Side-chain replacements in a minibinder against a Bacteroidota DUF3805 protein

The target was a DUF3805 domain-containing protein from Bacteroidota.

Target sequence: MEKDNTQRFVSLYGFFAIEYPSHWKQETDESRQYIFSNEAGGSGVARIIVFDNEFLGEDAGVKMLEEVFNQNKEFNPSLLAAGKNRFVHFVKEHDVNSSNFTVYYWATAHSDKVVLITYMIQTSMKGMPMPETEKQQIEAMVASLEFMHDTAKHG

Starting binder, an 88-residue minibinder: MKNKKLRVRLNPPKGVRAPYQLNKYADLETIKHAFIIDFLLVTEEGDVFWVTVFGTVKEEEKVKLEKAKVKVGDKTIEVDAEVEIEDA

Structure prediction before any mutation:
Amino acid sequence: MEKDNTQRFVSLYGFFAIEYPSHWKQETDESRQYIFSNEAGGSGVARIIVFDNEFLGEDAGVKMLEEVFNQNKEFNPSLLAAGKNRFVHFVKEHDVNSSNFTVYYWATAHSDKVVLITYMIQTSMKGMPMPETEKQQIEAMVASLEFMHDTAKHG
Amino acid sequence: MKNKKLRVRLNPPKGVRAPYQLNKYADLETIKHAFIIDFLLVTEEGDVFWVTVFGTVKEEEKVKLEKAKVKVGDKTIEVDAEVEIEDA
């Protein structure tokens, strides 16, 4: 029987956990941006970033998420249930130096934070086998998101 | 040459708080030297706005920012960004 080909990542201080493909590289930068990419010549880059803000009080996550939705209305964002969470989901294209890129967005609020997950590819690669496989893997990552604070409070 | 990282620093105007200068990193080989970085910025008045910064980085080129000014409701926020290439 083939082994499960995912592995678990737990964020700094244990705020969230997510499952990602076992052969992908994970890096964390100084701003606590969590970067995931397929080292074997993958098609795109996935990123997770946590936004918080002490100015908005205890409902900061919800307020920030409402603005993610409102300020991206022209991209027809949807509310998507995936796993244990509901996400604001939308897709954008960007022209960067004569190339066009597609970025997929999933944003959710928990506590006083917003977690934003993105997947970026060259638009010319949409529909090709590798980026379609990677997108399915990212969708599985999104669905695997769990917030460890809720688990710890019960445990 | 594959161990290069990108650092992006936002320089918002007075009265706009980024939680800190945000440093973003990307594997330049996997994105064809392009970066697209999204931020949620908050003013001291509590307004929240979405900012996207994008451009390219090559060894022989300076970074060119494609979006530096954002309007949120009745407010316009100018966002300057600096990009550095670092060894990882």

All structures and binding effects described here were computed, not measured.

1. The first trial applied L22Y+A26V to the starting binder, in which loop residue L22 grazed target S31 and strand residue A26 grazed target R47. The variant's predicted affinity was similar to that of the start, which remained the running best. Y22 found no lasting partner, and V26 only brushed target S31 and Q33, so the extra bulk apparently added little contact.

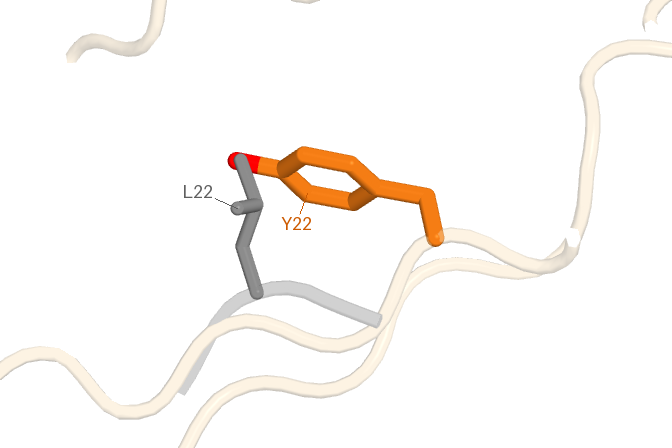
L22Y, with no target residue near enough to draw; close-ups show old side chains in gray, new ones in orange and target residues in blue. The close-ups each come from a single predicted structure, whose polar contacts are dashed; a bond that most other predictions lack is treated as absent in the text.

2. In L22R+T30V+V48L, binder L22 and loop residue T30 had been marginal contacts, whereas strand residue V48 lay against target E67 and made a backbone hydrogen bond with Q71. With these replacements applied, predicted binding was reduced, and they were discarded. The variant could not be placed reliably on the target. A longer leucine may have fitted poorly against the target helix, but the three effects could not be separated.

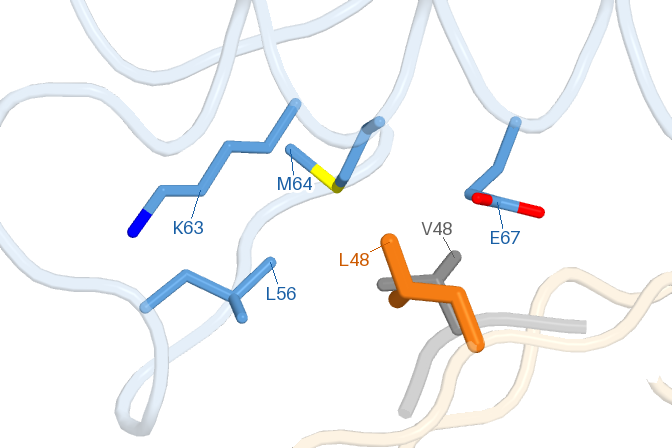
V48L beside target L56, K63, M64 and E67.

3. R17I+Y25F+D38L altered three contacts: binder loop residue R17 rested on target F55, and strand residues Y25 and D38 met target D29 and Y105, respectively. Binding-wise, the variant was predicted to be severely impaired, and it was dropped. Its binding position was uncertain. Each replacement removed a polar group, and leucine could not have kept the hydrogen bond from binder D38 to target Y105, one plausible cost.

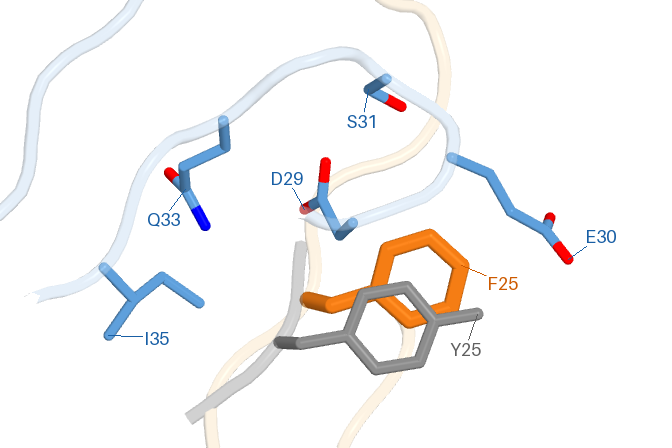
Y25F near target D29, E30, S31, Q33 and I35.

4. P19I+D38E+V72I lengthened the acid bonded to target Y105 and changed binder P19, in a loop, and V72, in a strand, neither of which had a regular partner. With these installed, the design was modelled as an inferior binder and was not kept. No dependable complex emerged. Glutamate preserved the charge, so reach may have mattered at position 38, although losing the proline could also have loosened its loop.

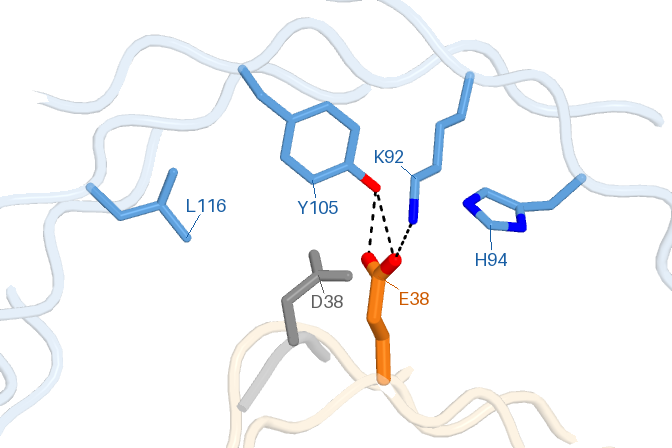
D38E among target K92, H94, Y105 and L116.

5. R17N+I36V+T52F changed the binder arginine touching target F55 and two strand residues. Binder I36 nestled among target H94, V96, F101 and M120, while T52 skimmed K92 and H94. Introducing the replacements greatly decreased predicted affinity, and the running best stood. With no trustworthy model of the complex, the cause remained open: valine may have underfilled a hydrophobic patch, or phenylalanine may have crowded its edge.

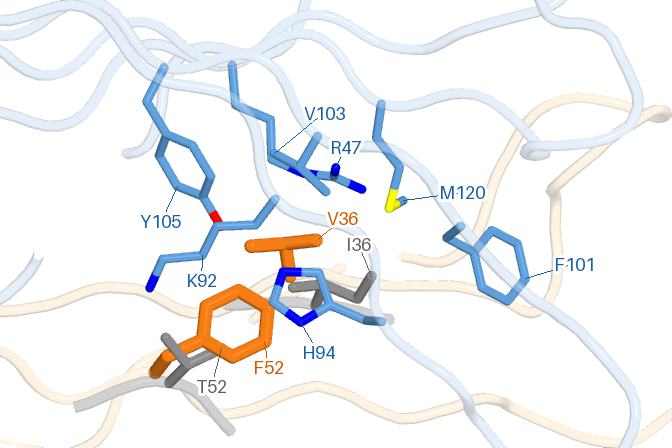
I36V+T52F with target K92, H94, F101, Y105 and M120.

6. Next came N23S+Y25F+A34M, all in strands. Binder N23 had hydrogen-bonded to target E30 and, through a backbone bond, to S31; Y25 had touched D29, and A34 had touched V96 and F101. The direction of predicted binding was downward, so the variant was set aside. S23 lay against target D29 without either bond, F25 made only glancing contacts, and M34 reached the same partners as alanine. Binder I31 and K32 also lost contact with target V45 and Q122, respectively. Polar anchoring seemed to have been given up for little new packing.

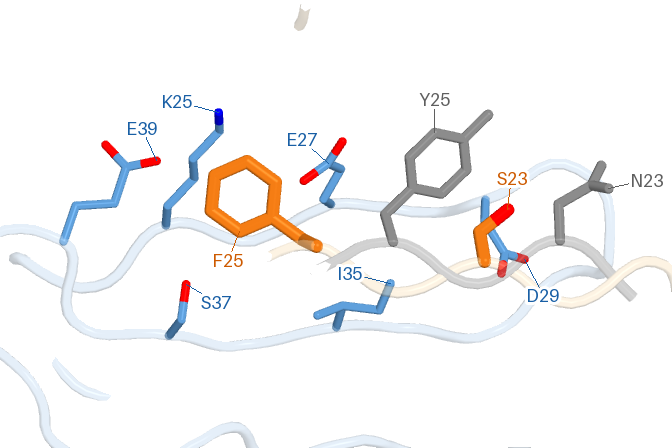
Y25F+N23S near target E27, D29, I35, S37 and E39.

7. I36M+T56V replaced the binder isoleucine in the hydrophobic patch and a strand threonine that leaned on target N97. The variant's predicted affinity was far lower than that of the running best, and it was abandoned. Its placement was unresolved. Methionine is hydrophobic but more flexible than isoleucine and lacks its branch, so shape may have mattered at position 36, though T56V could also have been responsible.

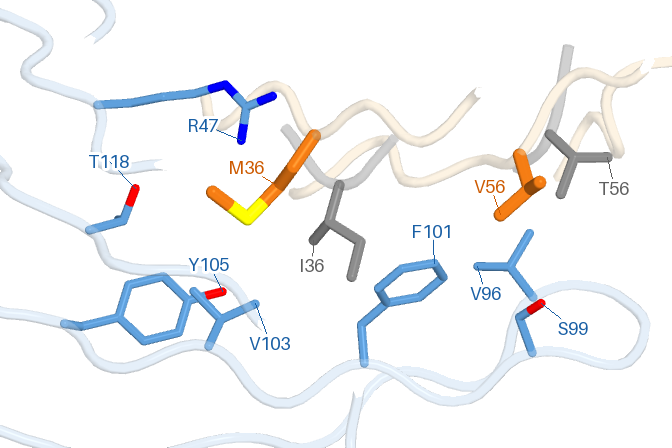
I36M+T56V with target V96, S99, F101, V103 and Y105.

8. R7I+K24N+A34V involved three binder strand residues: R7 had no persistent partner, K24 hydrogen-bonded to target Q33, and A34 touched V96 and F101. With these applied, binding was expected to be roughly maintained, and the running best did not change. I7 remained out of contact, N24 bonded to target R47 instead, and V34 added M120 to its neighbors. One hydrogen bond had apparently substituted for another, and the added packing brought no clear net benefit.

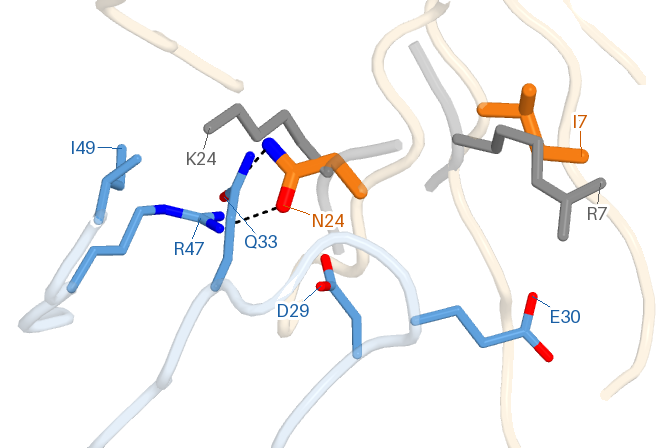
K24N+R7I, with target D29, E30, Q33, R47 and I49.

9. D27N+E29K+K32N changed the charges along a binder strand and the following loop. Neither D27 nor E29 had a stable partner, while K32 touched target Q122. In predicted binding, the variant was improved, and all three replacements entered the running best. N27 formed backbone hydrogen bonds with target Q33 and R47 and touched I35. K29 made salt bridges with target E27 and E39, lay across I35 and V45, and formed a backbone bond with R47. N32 contacted F101 as well as Q122. Exchanging two acids for an amide and a lysine probably suited this acidic part of the target, although no replacement was tested alone.

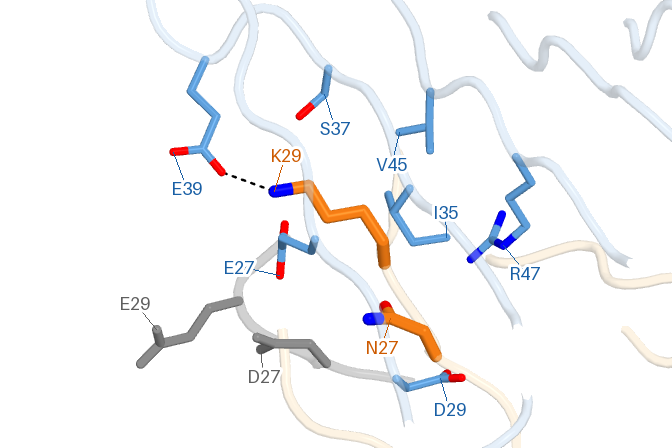
E29K+D27N facing target E27, D29, I35, E39, V45 and R47.

10. E44Y+T56V altered binder loop residue E44, which rested against target F55, and again removed the hydroxyl of T56, near the target loop carrying N97. With the pair installed, the design was predicted to be a much inferior binder and was rejected. No convincing arrangement of the complex was found. Both variants containing T56V had now fared badly, but each carried a second change, and here the bulky tyrosine was also a suspect.

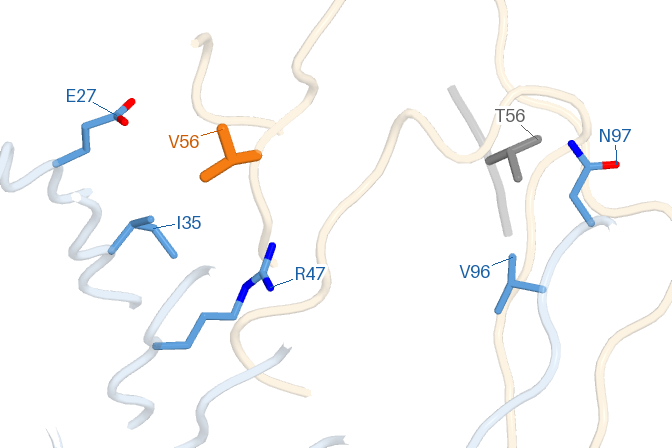
T56V, with target V96 and N97 among the residues drawn.

11. K29I+N32E+E44F changed three binder loop residues: the lysine paired with target E27 and E39, the asparagine touching F101 and Q122, and the glutamate beside F55. Introducing them sharply decreased computed affinity, and none was retained. The model gave no reliable contacts. Isoleucine could not form salt bridges, and E32 put an acid back into that loop, both plausible penalties. An aromatic residue at position 44 had also appeared in two heavy losses.

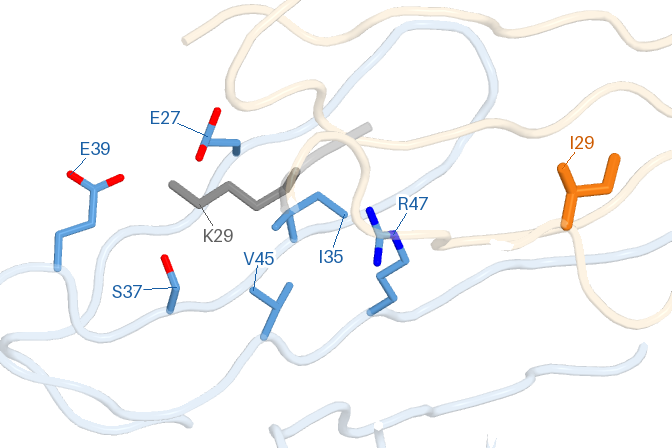
K29I near target E27, I35, E39, V45 and R47.

12. N27D+N32G restored the aspartate at binder position 27, where asparagine had engaged target Q33, I35 and R47, and removed the side chain touching F101 and Q122. Predicted binding moved downward, so both asparagines stayed. D27 kept some backbone bonding but sat close to the like charge of target E27, while binder K29 lost its salt bridge with E39 and its contact with I35. G32 scarcely reached either former partner. Repulsion and lost packing could both have contributed.

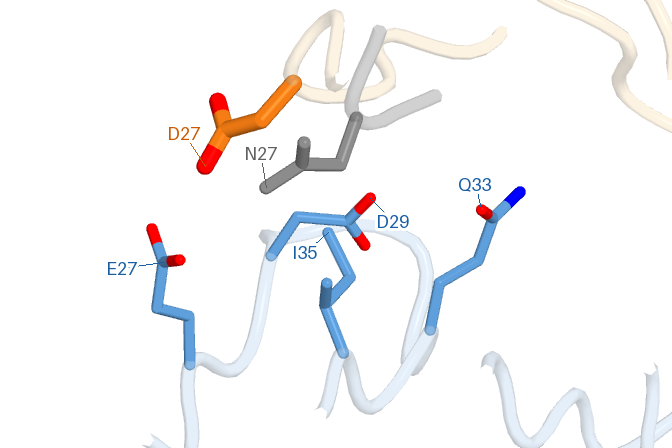
N27D beside target E27, D29, Q33 and I35.

13. L28V+W50R altered two binder strand residues. L28 only brushed target R47, but W50 lay against V68, F90, Y105 and L116 and made a backbone hydrogen bond with Q71. Relative to the running best, predicted affinity was far lower, and the pair was discarded. The complex could not be modelled with confidence. Putting a charged arginine where a ring had covered a largely hydrophobic surface was the likelier cause.

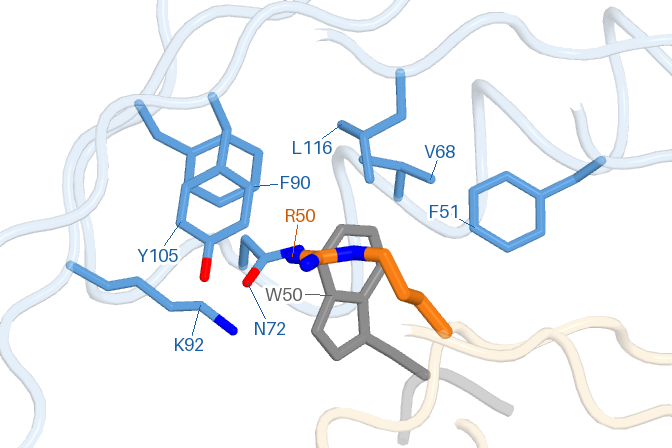
W50R among target F51, V68, F90, Y105 and L116.

14. A26I+K58N also lay in binder strands. A26 lightly touched target D29, S31 and Q33, and K58 had no consistent partner. With these applied, predicted binding was enhanced, and the variant became the running best. I26 still only grazed target D29 and Q33, and N58 had no lasting contact, but the binder shifted on the target. Binder R17 and A18 gained contact with target F55, and Y25 with E30, while N27 lost its backbone bond with R47 and K29 lost E27 and I35. Contacts at the replaced positions did not explain the gain.

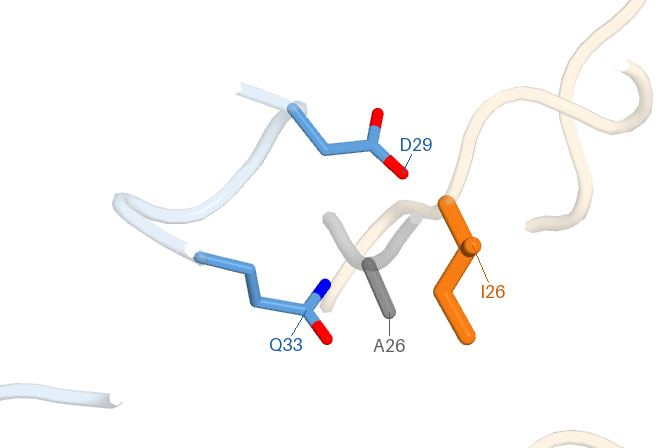
A26I next to target D29 and Q33.

15. F49L+W50Y+T56I changed a single binder strand. In the shifted arrangement, F49 skimmed target E67, W50 lay against V68 and Q71, and T56 touched V96. Binding-wise, the variant was computed to be improved, and all three replacements were carried forward. L49 remained peripheral. Y50 kept the tryptophan's partners and added packing and a backbone hydrogen bond with target E67, while I56 spanned V96, N97 and F101. Elsewhere, binder Q21 bonded to target N53 and Y25 paired backbones with S31, although N27 and T30 each lost a bond to D29. The smaller ring may have fitted the helix better, and isoleucine may have reached surface that valine could not, but neither effect was isolated.

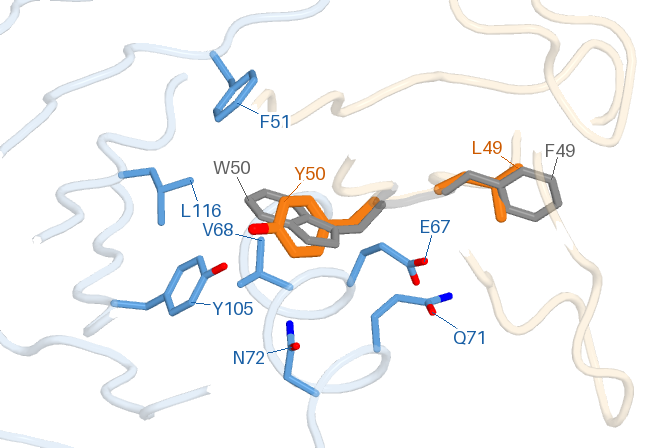
W50Y+F49L beside target E67, V68, Q71 and N72.

16. K24S+I36D+V42Y replaced three binder strand residues. K24 touched target S31, I36 now lay on V103 and Y105, and V42 met N53 and L56. With these installed, the design was predicted to be a far inferior binder, and the running best was retained. No reliable binding position was obtained. Burying an aspartate against hydrophobic side chains was probably costly, and tyrosine may have been too large for the space valine occupied.

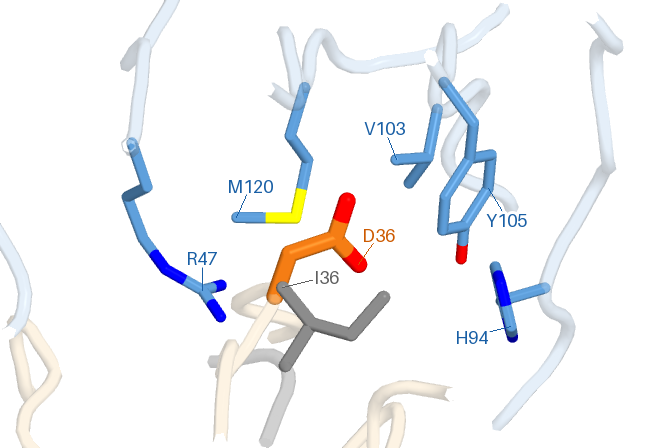
I36D with target R47, H94, V103, Y105 and M120.

The best design overall came from trial 15 and carried A26I+D27N+E29K+K32N+F49L+W50Y+T56I+K58N. It was predicted to bind far better than the start, through a confidently modelled interface.

Final sequence: MKNKKLRVRLNPPKGVRAPYQLNKYINLKTINHAFIIDFLLVTEEGDVLYVTVFGIVNEEEKVKLEKAKVKVGDKTIEVDAEVEIEDA

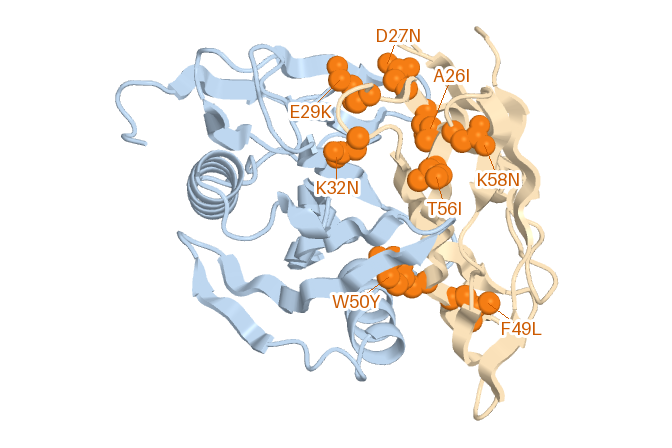
The final complex, with the target in pale blue, the binder in pale orange and side chains that differ from the start as orange spheres.

The predictions favored a binder that covered the target's hydrophobic surface with well-fitting side chains. Binder A34, I36, F54 and I56 together covered target V96, F101, V103, Y105 and M120, while L40, V42, V48 and an aromatic residue at 50, tyrosine in the best design, met F51, L56 and the helix from M64 to Q71. At the acidic patch of target E27, D29 and E39, they favored a neutral amide at binder position 27 and lysine at 29, with asparagine at 32 reaching target F101. Binder Y25, paired with target S31, and R17, against F55, held the edges.

Because replacements always came in groups, the cautions apply to combinations and only tentatively to single residues. The predictions disfavored variants with acids at binder positions 27 or 32, charged residues at 36 or 50, aromatic residues at 42 or 44, or valine at 56, as well as every variant that replaced R17, Y25, I36 or D38.